# Substitutions in a minibinder against a mycobacterial nuclear transport factor 2 family protein

The target is a nuclear transport factor 2 family protein from Mycobacterium, and the sequence used here may represent a single domain of it.

Target sequence: MAASESMSDDEARAVAANTARVWMRERNDRHLANLEALSCSETHDGALAREIGFVRNGEPFQKFEPSAVARFTRDGPVWTLDVFHAGGGGEMFTFRIRNGEILVCQADSAPIP

Starting minibinder, 63 residues: MTDEELYEKLRKDLPEGSPARKLLAIYYESNKERMLKLKGMSPEEAIEYLREMAEKYGIEAEA

This is the structural model for those sequences.
């Protein structure tokens, strides 16, 4: 998905939110190739790697639907966004901007606002 | 009062789709400690707290 470090805060937040929504959709639908293309290639441990692994290995998981977004941060090419799910729980997604694209590189439990 | 009763009571006074109502749902679904904090407030205080925190944290609904 196209992104630039020079985007306005509003544009960057919207791009991050859309990227997270698309990433979660491809996960929920088990579209491995698309999920990998949206993700950093260096995600070999942690929660993001585990979620991709569930899809790759055909393991069961609960589908999550985003219901709200919250805290957005930027530090150069590294962006974060908190995304909360319908029914509870949330992730803080970490993105990186590379070659004019935004990629999902990490997911952690979102802090409660 | 139970978390469910407090949740239903407060959500009635918050506009559907508002950031504050969305934050209340996040608390109810995910965090007993925040629900306990709201129980320690008057209904008016709890509503204002939700509005302030939703604005502070940039809460927006995802469709």
């Amino acid at each position: 998905m196209a992104a630039s470090e020079s985007m306005s805060d509003d544009e960057a937040r919207a791009v991050a939110a859309n990227t997270a929504r698309v990433w979660m959709r491809e996960r929920n639908d088990r579209h491995l190739a698309n999920l990998e293309a949206l993700s950093c290639s260096e995600t070999h441990d942690g929660a993001l790697a585990r979620e991709i692994g569930f899809v790759r290995n055909g393991e069961p998981f609960q589908k999550f639907e985003p219901s709200a977004v919250a805290r957005f941060t930027r530090d150069g090419p590294v962006w974060t966004l908190d995304v909360f799910h319908a029914g509870g729980g949330g992730e803080m997604f970490t993105f990186r901007i590379r070659n004019g694209e935004i990629l999902v590189c990490q997911a952690d439990s979102a802090p409660i606002p | 009062m139970t978390d469910e009763e407090l949740y239903e009571k407060l959500r009635k006074d918050l506009p559907e789709g508002s950031p504050a109502r969305k934050l209340l749902a996040i608390y109810y679904e995910s965090n007993k400690e925040r629900m306990l904090k709201l129980k320690g407030m008057s209904p008016e205080e709890a509503i204002e707290y939700l509005r302030e925190m939703a604005e502070k944290y940039g809460i927006e609904a995802e469709a």

The site on the target includes the strand from S67 to A70, flanked by loop residues P66 and R71. It also takes in F84 and H85, the glycines G87 to G89, the helical residues R13 and R21, and I112 and P113 at the end of the chain.

All structures and binding effects described here come from prediction, not measurement. Each variant is compared with the parent sequence, meaning the best design up to that point. The first parent is the starting minibinder, which cannot be placed on the target with confidence.

## 1. E29L

E29L is expected to leave binding about the same. The leucine, in the binder's second helix, rests against target G88, whereas the parent has no reliable placement for comparison. Trading a charge for this nonpolar contact brings no evident advantage, and the substitution is not kept.

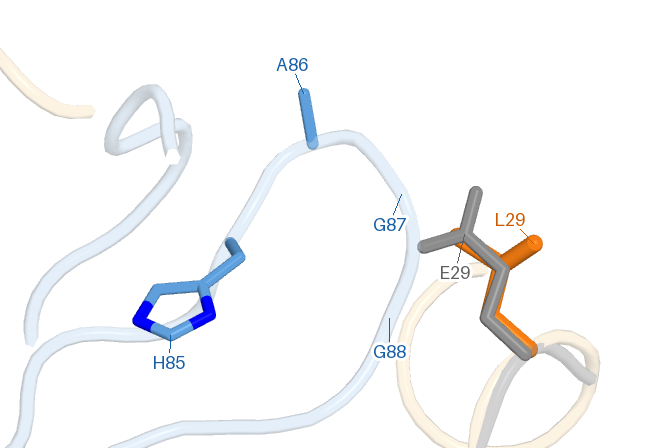
E29L near target H85, A86, G87 and G88, with the old side chain in gray, the new one in orange and target residues in blue. Here and below, any dashes link polar atoms that lie close in one sampled model; some don't hold up in repeat predictions, and the text doesn't count them.

## 2. L23I

L23I is computed to be neutral. Isoleucine keeps this second-helix position hydrophobic while moving the branch closer to the backbone. The binding geometry is uncertain with either residue, and the parent sequence stands.

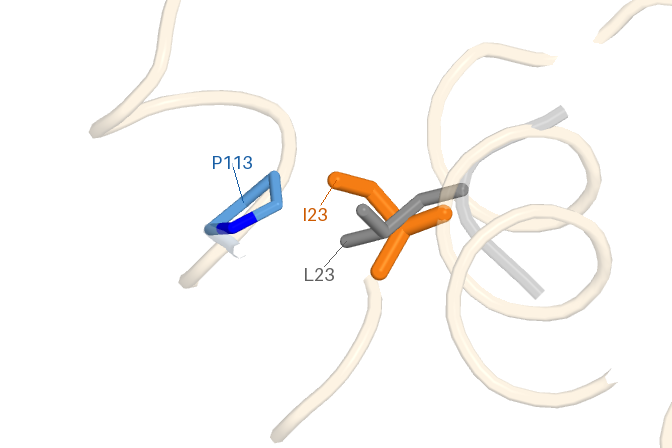
L23I shown with target P113.

## 3. S30L

S30L is expected to hurt binding. A small hydroxyl side chain at the end of the second helix gives way to a larger hydrocarbon. Neither design has a dependable position on the target, so contacts cannot explain the loss. Serine stays.

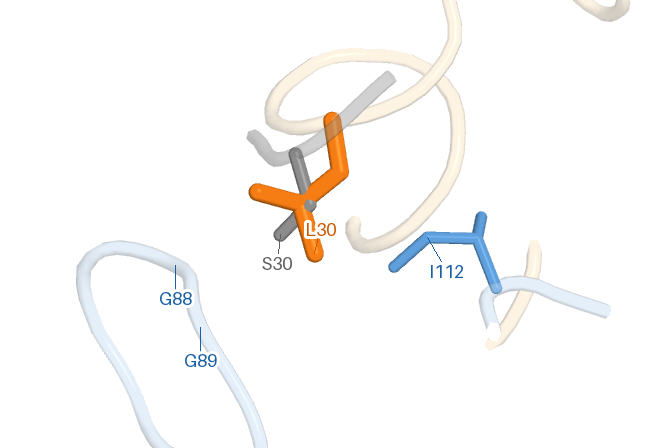
S30L with target G88, G89 and I112.

## 4. G58W+I59V

The G58W+I59V variant is expected to be a weaker binder. In the binder's C-terminal loop, a flexible glycine becomes a bulky aromatic residue and its neighbor loses a carbon. With no reliable complex before or after, the cost cannot be assigned to either substitution, and both are dropped.

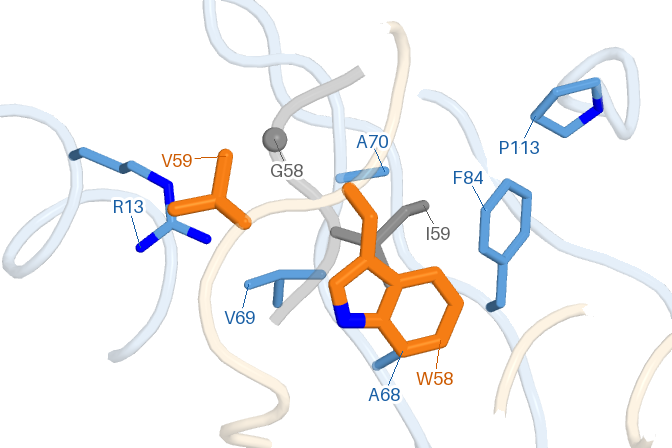
G58W+I59V with target R13, A68, V69, A70, F84 and P113.

## 5. S30Y

S30Y is computed to be unfavorable and is set aside. The binder's placement again remains unresolved. Since tyrosine has a hydroxyl yet shares leucine's poor outcome, bulk may be the problem at the end of the second helix, although no contacts confirm this.

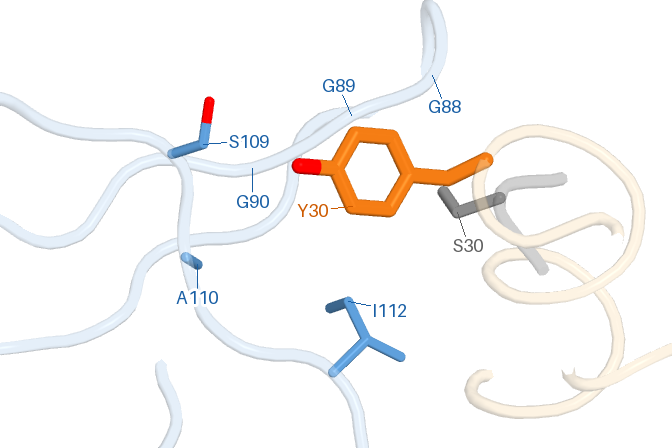
S30Y with target G88, G89, G90, S109, A110 and I112.

## 6. E29D

Little change in binding is expected from E29D. Aspartate holds the negative charge closer to the second helix, and no clear binding mode emerges. Together with E29L, this suggests that the starting design is fairly indifferent to the side chain here. Glutamate is retained.

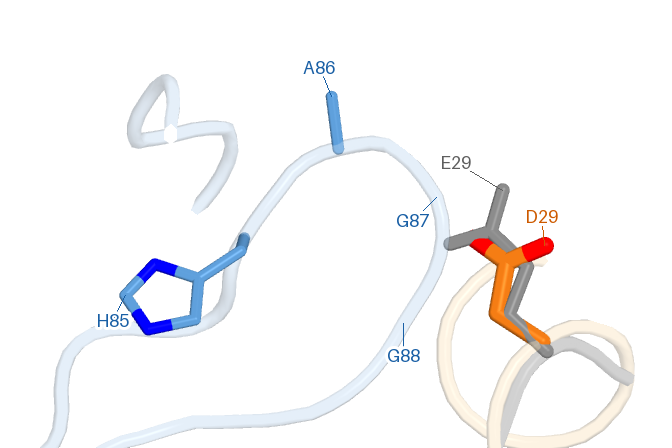
E29D beside the target stretch from H85 to G88.

## 7. L23M+Y57F

Together, L23M+Y57F are expected to hurt. The first substitution puts a flexible thioether in the second helix, and the other removes a hydroxyl from the fourth. Neither parent nor variant docks convincingly, leaving the cause unknown and the parent sequence unchanged.

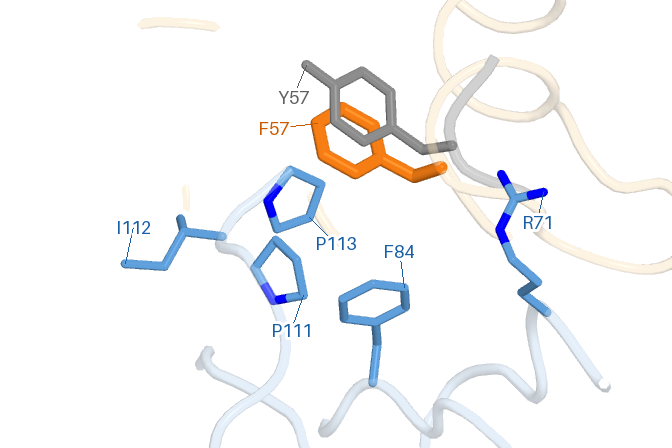
Y57F, with the old binder laid onto the new pose, near target R71, F84, P111, I112 and P113.

## 8. L23W+E62Y

The L23W+E62Y variant is expected to bind about as well as its parent. Unlike the parent, it has identifiable contacts. W23 in the second helix lies against target F84 and P113. In the terminal loop, Y62 pairs its backbone with target S67, hydrogen-bonds to the backbone of target A17 and R21, and touches a patch including M24, P66, A68, V69 and V83. These contacts do not explain the lack of gain, and the pair is not adopted.

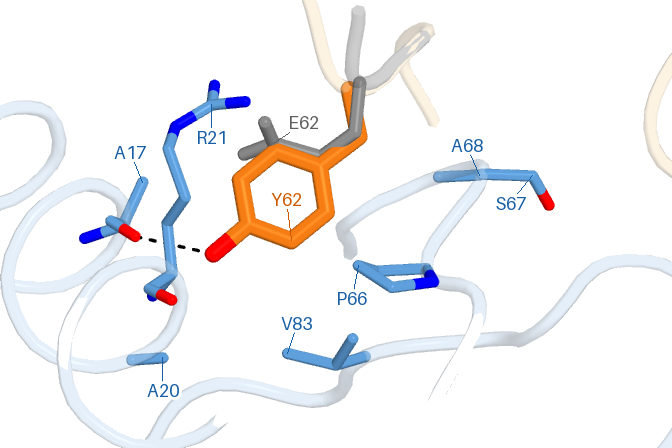
E62Y among target A17, A20, R21, P66, S67, A68 and V83.

## 9. A61V

A61V is expected to help, and the variant becomes the parent sequence. The binder now has a defined placement, although the valine, in the terminal loop, only grazes target S67 and A68. So light a contact hardly explains the gain. Beta-branched residues favor extended backbones, so valine may instead prepare the loop to lie along the target strand.

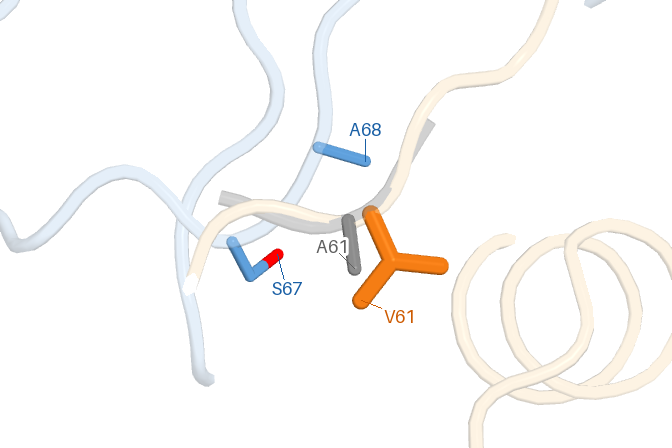
A61V next to target S67 and A68.

## 10. I26V

With I26V, the design is expected to be a weaker binder. In the parent, I26 extends from the second helix to meet the ring of target F84. With the shorter valine, the placement becomes uncertain again, which suggests that this hydrophobic contact needs isoleucine's reach. I26 is kept.

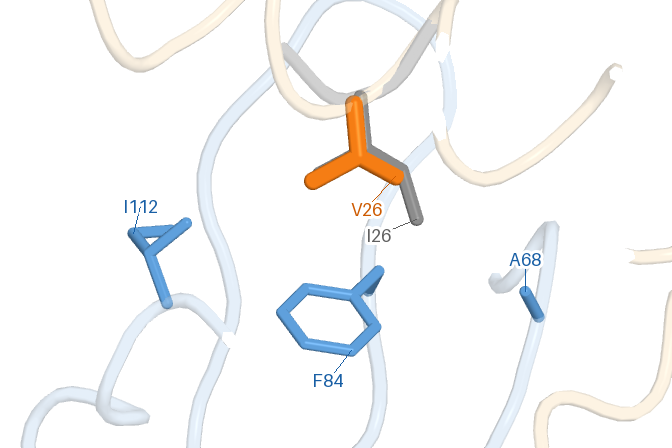
I26V with target A68, F84 and I112.

## 11. E62L

E62L is computed to be favorable. The parent's loop glutamate forms a salt bridge with target R21, lies along target P66 to V69 and shares a backbone hydrogen bond with S67. Leucine preserves the strand contacts and replaces the salt bridge with packing against R21. Elsewhere, binder K22 gains a hydrogen bond to target S67, and the backbone of binder A63 gains one to target R21.

A plausible reading is that this largely nonpolar patch suits a hydrocarbon better than a carboxylate, which must shed water to sit there. E62L joins A61V in the parent sequence.

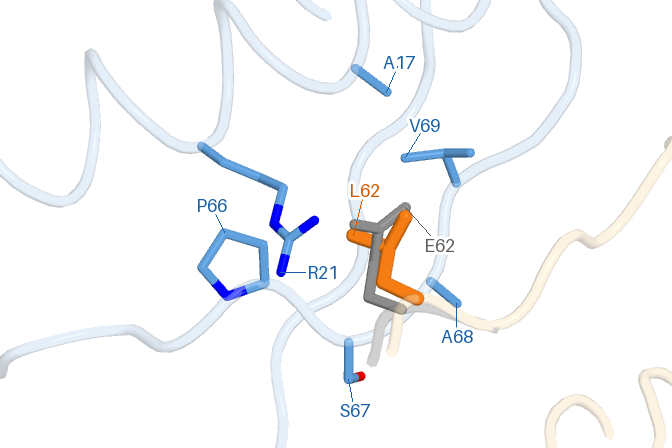
E62L with target A17, R21 and P66 to V69.

## 12. R34I

R34I is expected neither to help nor to hurt. Arginine in the third helix hydrogen-bonds to the backbone of target P113, whereas isoleucine makes no lasting contact. The bond from binder S30 to the backbone of target G89 also disappears. These bonds may contribute little in this parent, perhaps because water competes for them. R34 remains.

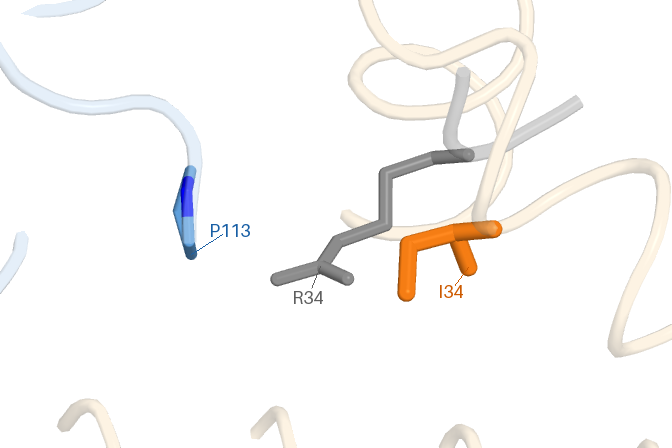
R34I shown with target P113.

## 13. S30N+Y57H

The S30N+Y57H variant is expected to be a much stronger binder, and both substitutions are carried forward. At the end of the second helix, asparagine hydrogen-bonds to the backbone of target G89, as serine does. In the fourth helix, histidine keeps tyrosine's backbone bond to target R71 and its packing against R71 and P113. Binder I59 gains contact with target P113, while binder E29 loses a hydrogen bond to the backbone of target G88.

The new side chains may let the terminal loop settle closer to the target, but such similar contacts do not fully explain so large a gain. Neither substitution can be credited alone.

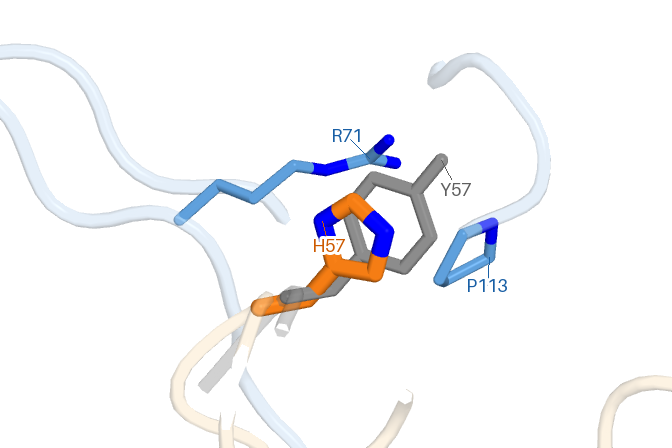
Y57H beside target R71 and P113.

## 14. N31M

N31M is computed to be strongly unfavorable and is not kept. Both residues touch target I112 from the loop after the binder's second helix, but the variant loses the contact between binder I59 and target P113. Asparagine often supports tight turns, so its replacement may disturb the binder's shape, with effects elsewhere in the interface.

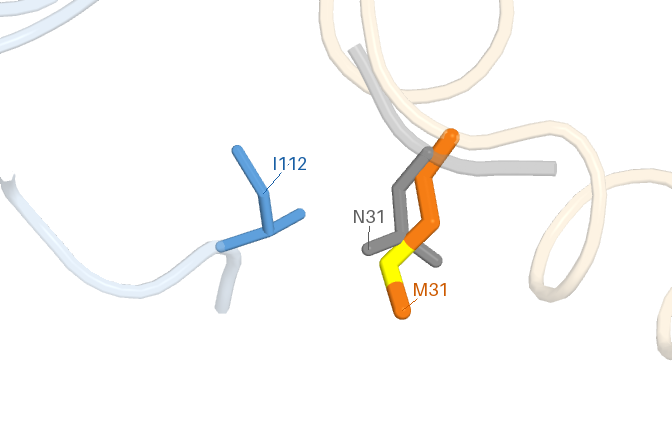
N31M beside target I112.

## 15. E60W

E60W is expected to make little difference. Glutamate in the terminal loop forms a salt bridge with target R13, while tryptophan spreads over target R13, A14 and A17. Both touch target V69 and hydrogen-bond with it backbone to backbone. The added packing may roughly repay the lost charge pair, or the shared backbone bond may be what matters. The parent keeps E60.

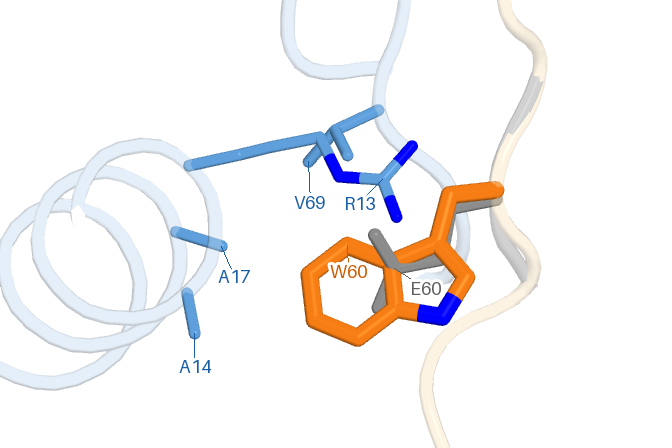
E60W with target R13, A14, A17 and V69.

## 16. I26L+G58W

I26L+G58W is expected to hurt binding greatly, and the parent sequence stands. Leucine in the second helix still meets target F84. In the terminal loop, glycine only brushes target V69, A70 and R71, whereas tryptophan leans on target R13. Binder N30 gains contact with target G88, but binder I59 and E60 lose their packing against target P113 and V69, respectively.

The tryptophan may displace the loop, which would also fit G58W+I59V. It never appears alone, however, and leucine's different shape could contribute.

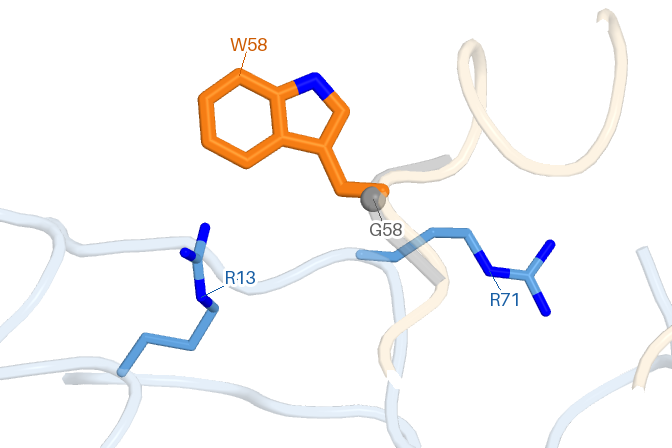
G58W with target R13 and R71.

## The resulting design and what the target favors

The best design is variant 13, which carries S30N+Y57H+A61V+E62L. It has a confidently predicted interface and is expected to be a much stronger binder than the starting sequence.

Final sequence: MTDEELYEKLRKDLPEGSPARKLLAIYYENNKERMLKLKGMSPEEAIEYLREMAEKHGIEVLA

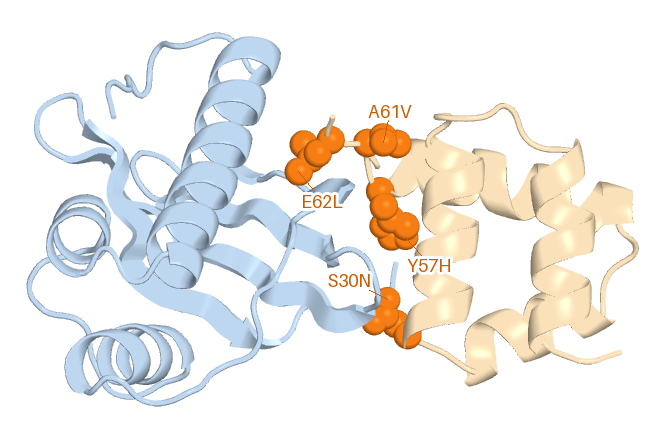
The whole final complex, with the target in pale blue, the binder in pale orange and the side chains that differ from the start as orange spheres.

The predictions favor a binder that runs along the target's S67 to R71 segment, with backbone hydrogen bonds from binder positions 57, 60 and 62 to target R71, V69 and S67. Valine is preferred to alanine at 61, possibly for its backbone preference, and leucine to glutamate at 62. Position 60 accepts either glutamate or tryptophan beside target R13.

They also favor hydrophobic cover for target F84, I112 and P113. Binder I26 meets F84, Y27 meets I112 and P113, and L23 and I59 adjoin P113. Compact polar residues suit the end of the second helix, where N30 bonds to the backbone of target G89 and is favored jointly with H57, and where asparagine is much preferred to methionine at 31.

On the same computed evidence, the changes to avoid are bulky residues at 30, shortening I26 to valine, methionine at 31 and, less certainly, tryptophan at 58. Both of the largest predicted losses separate binder I59 from target P113, so that contact appears worth preserving.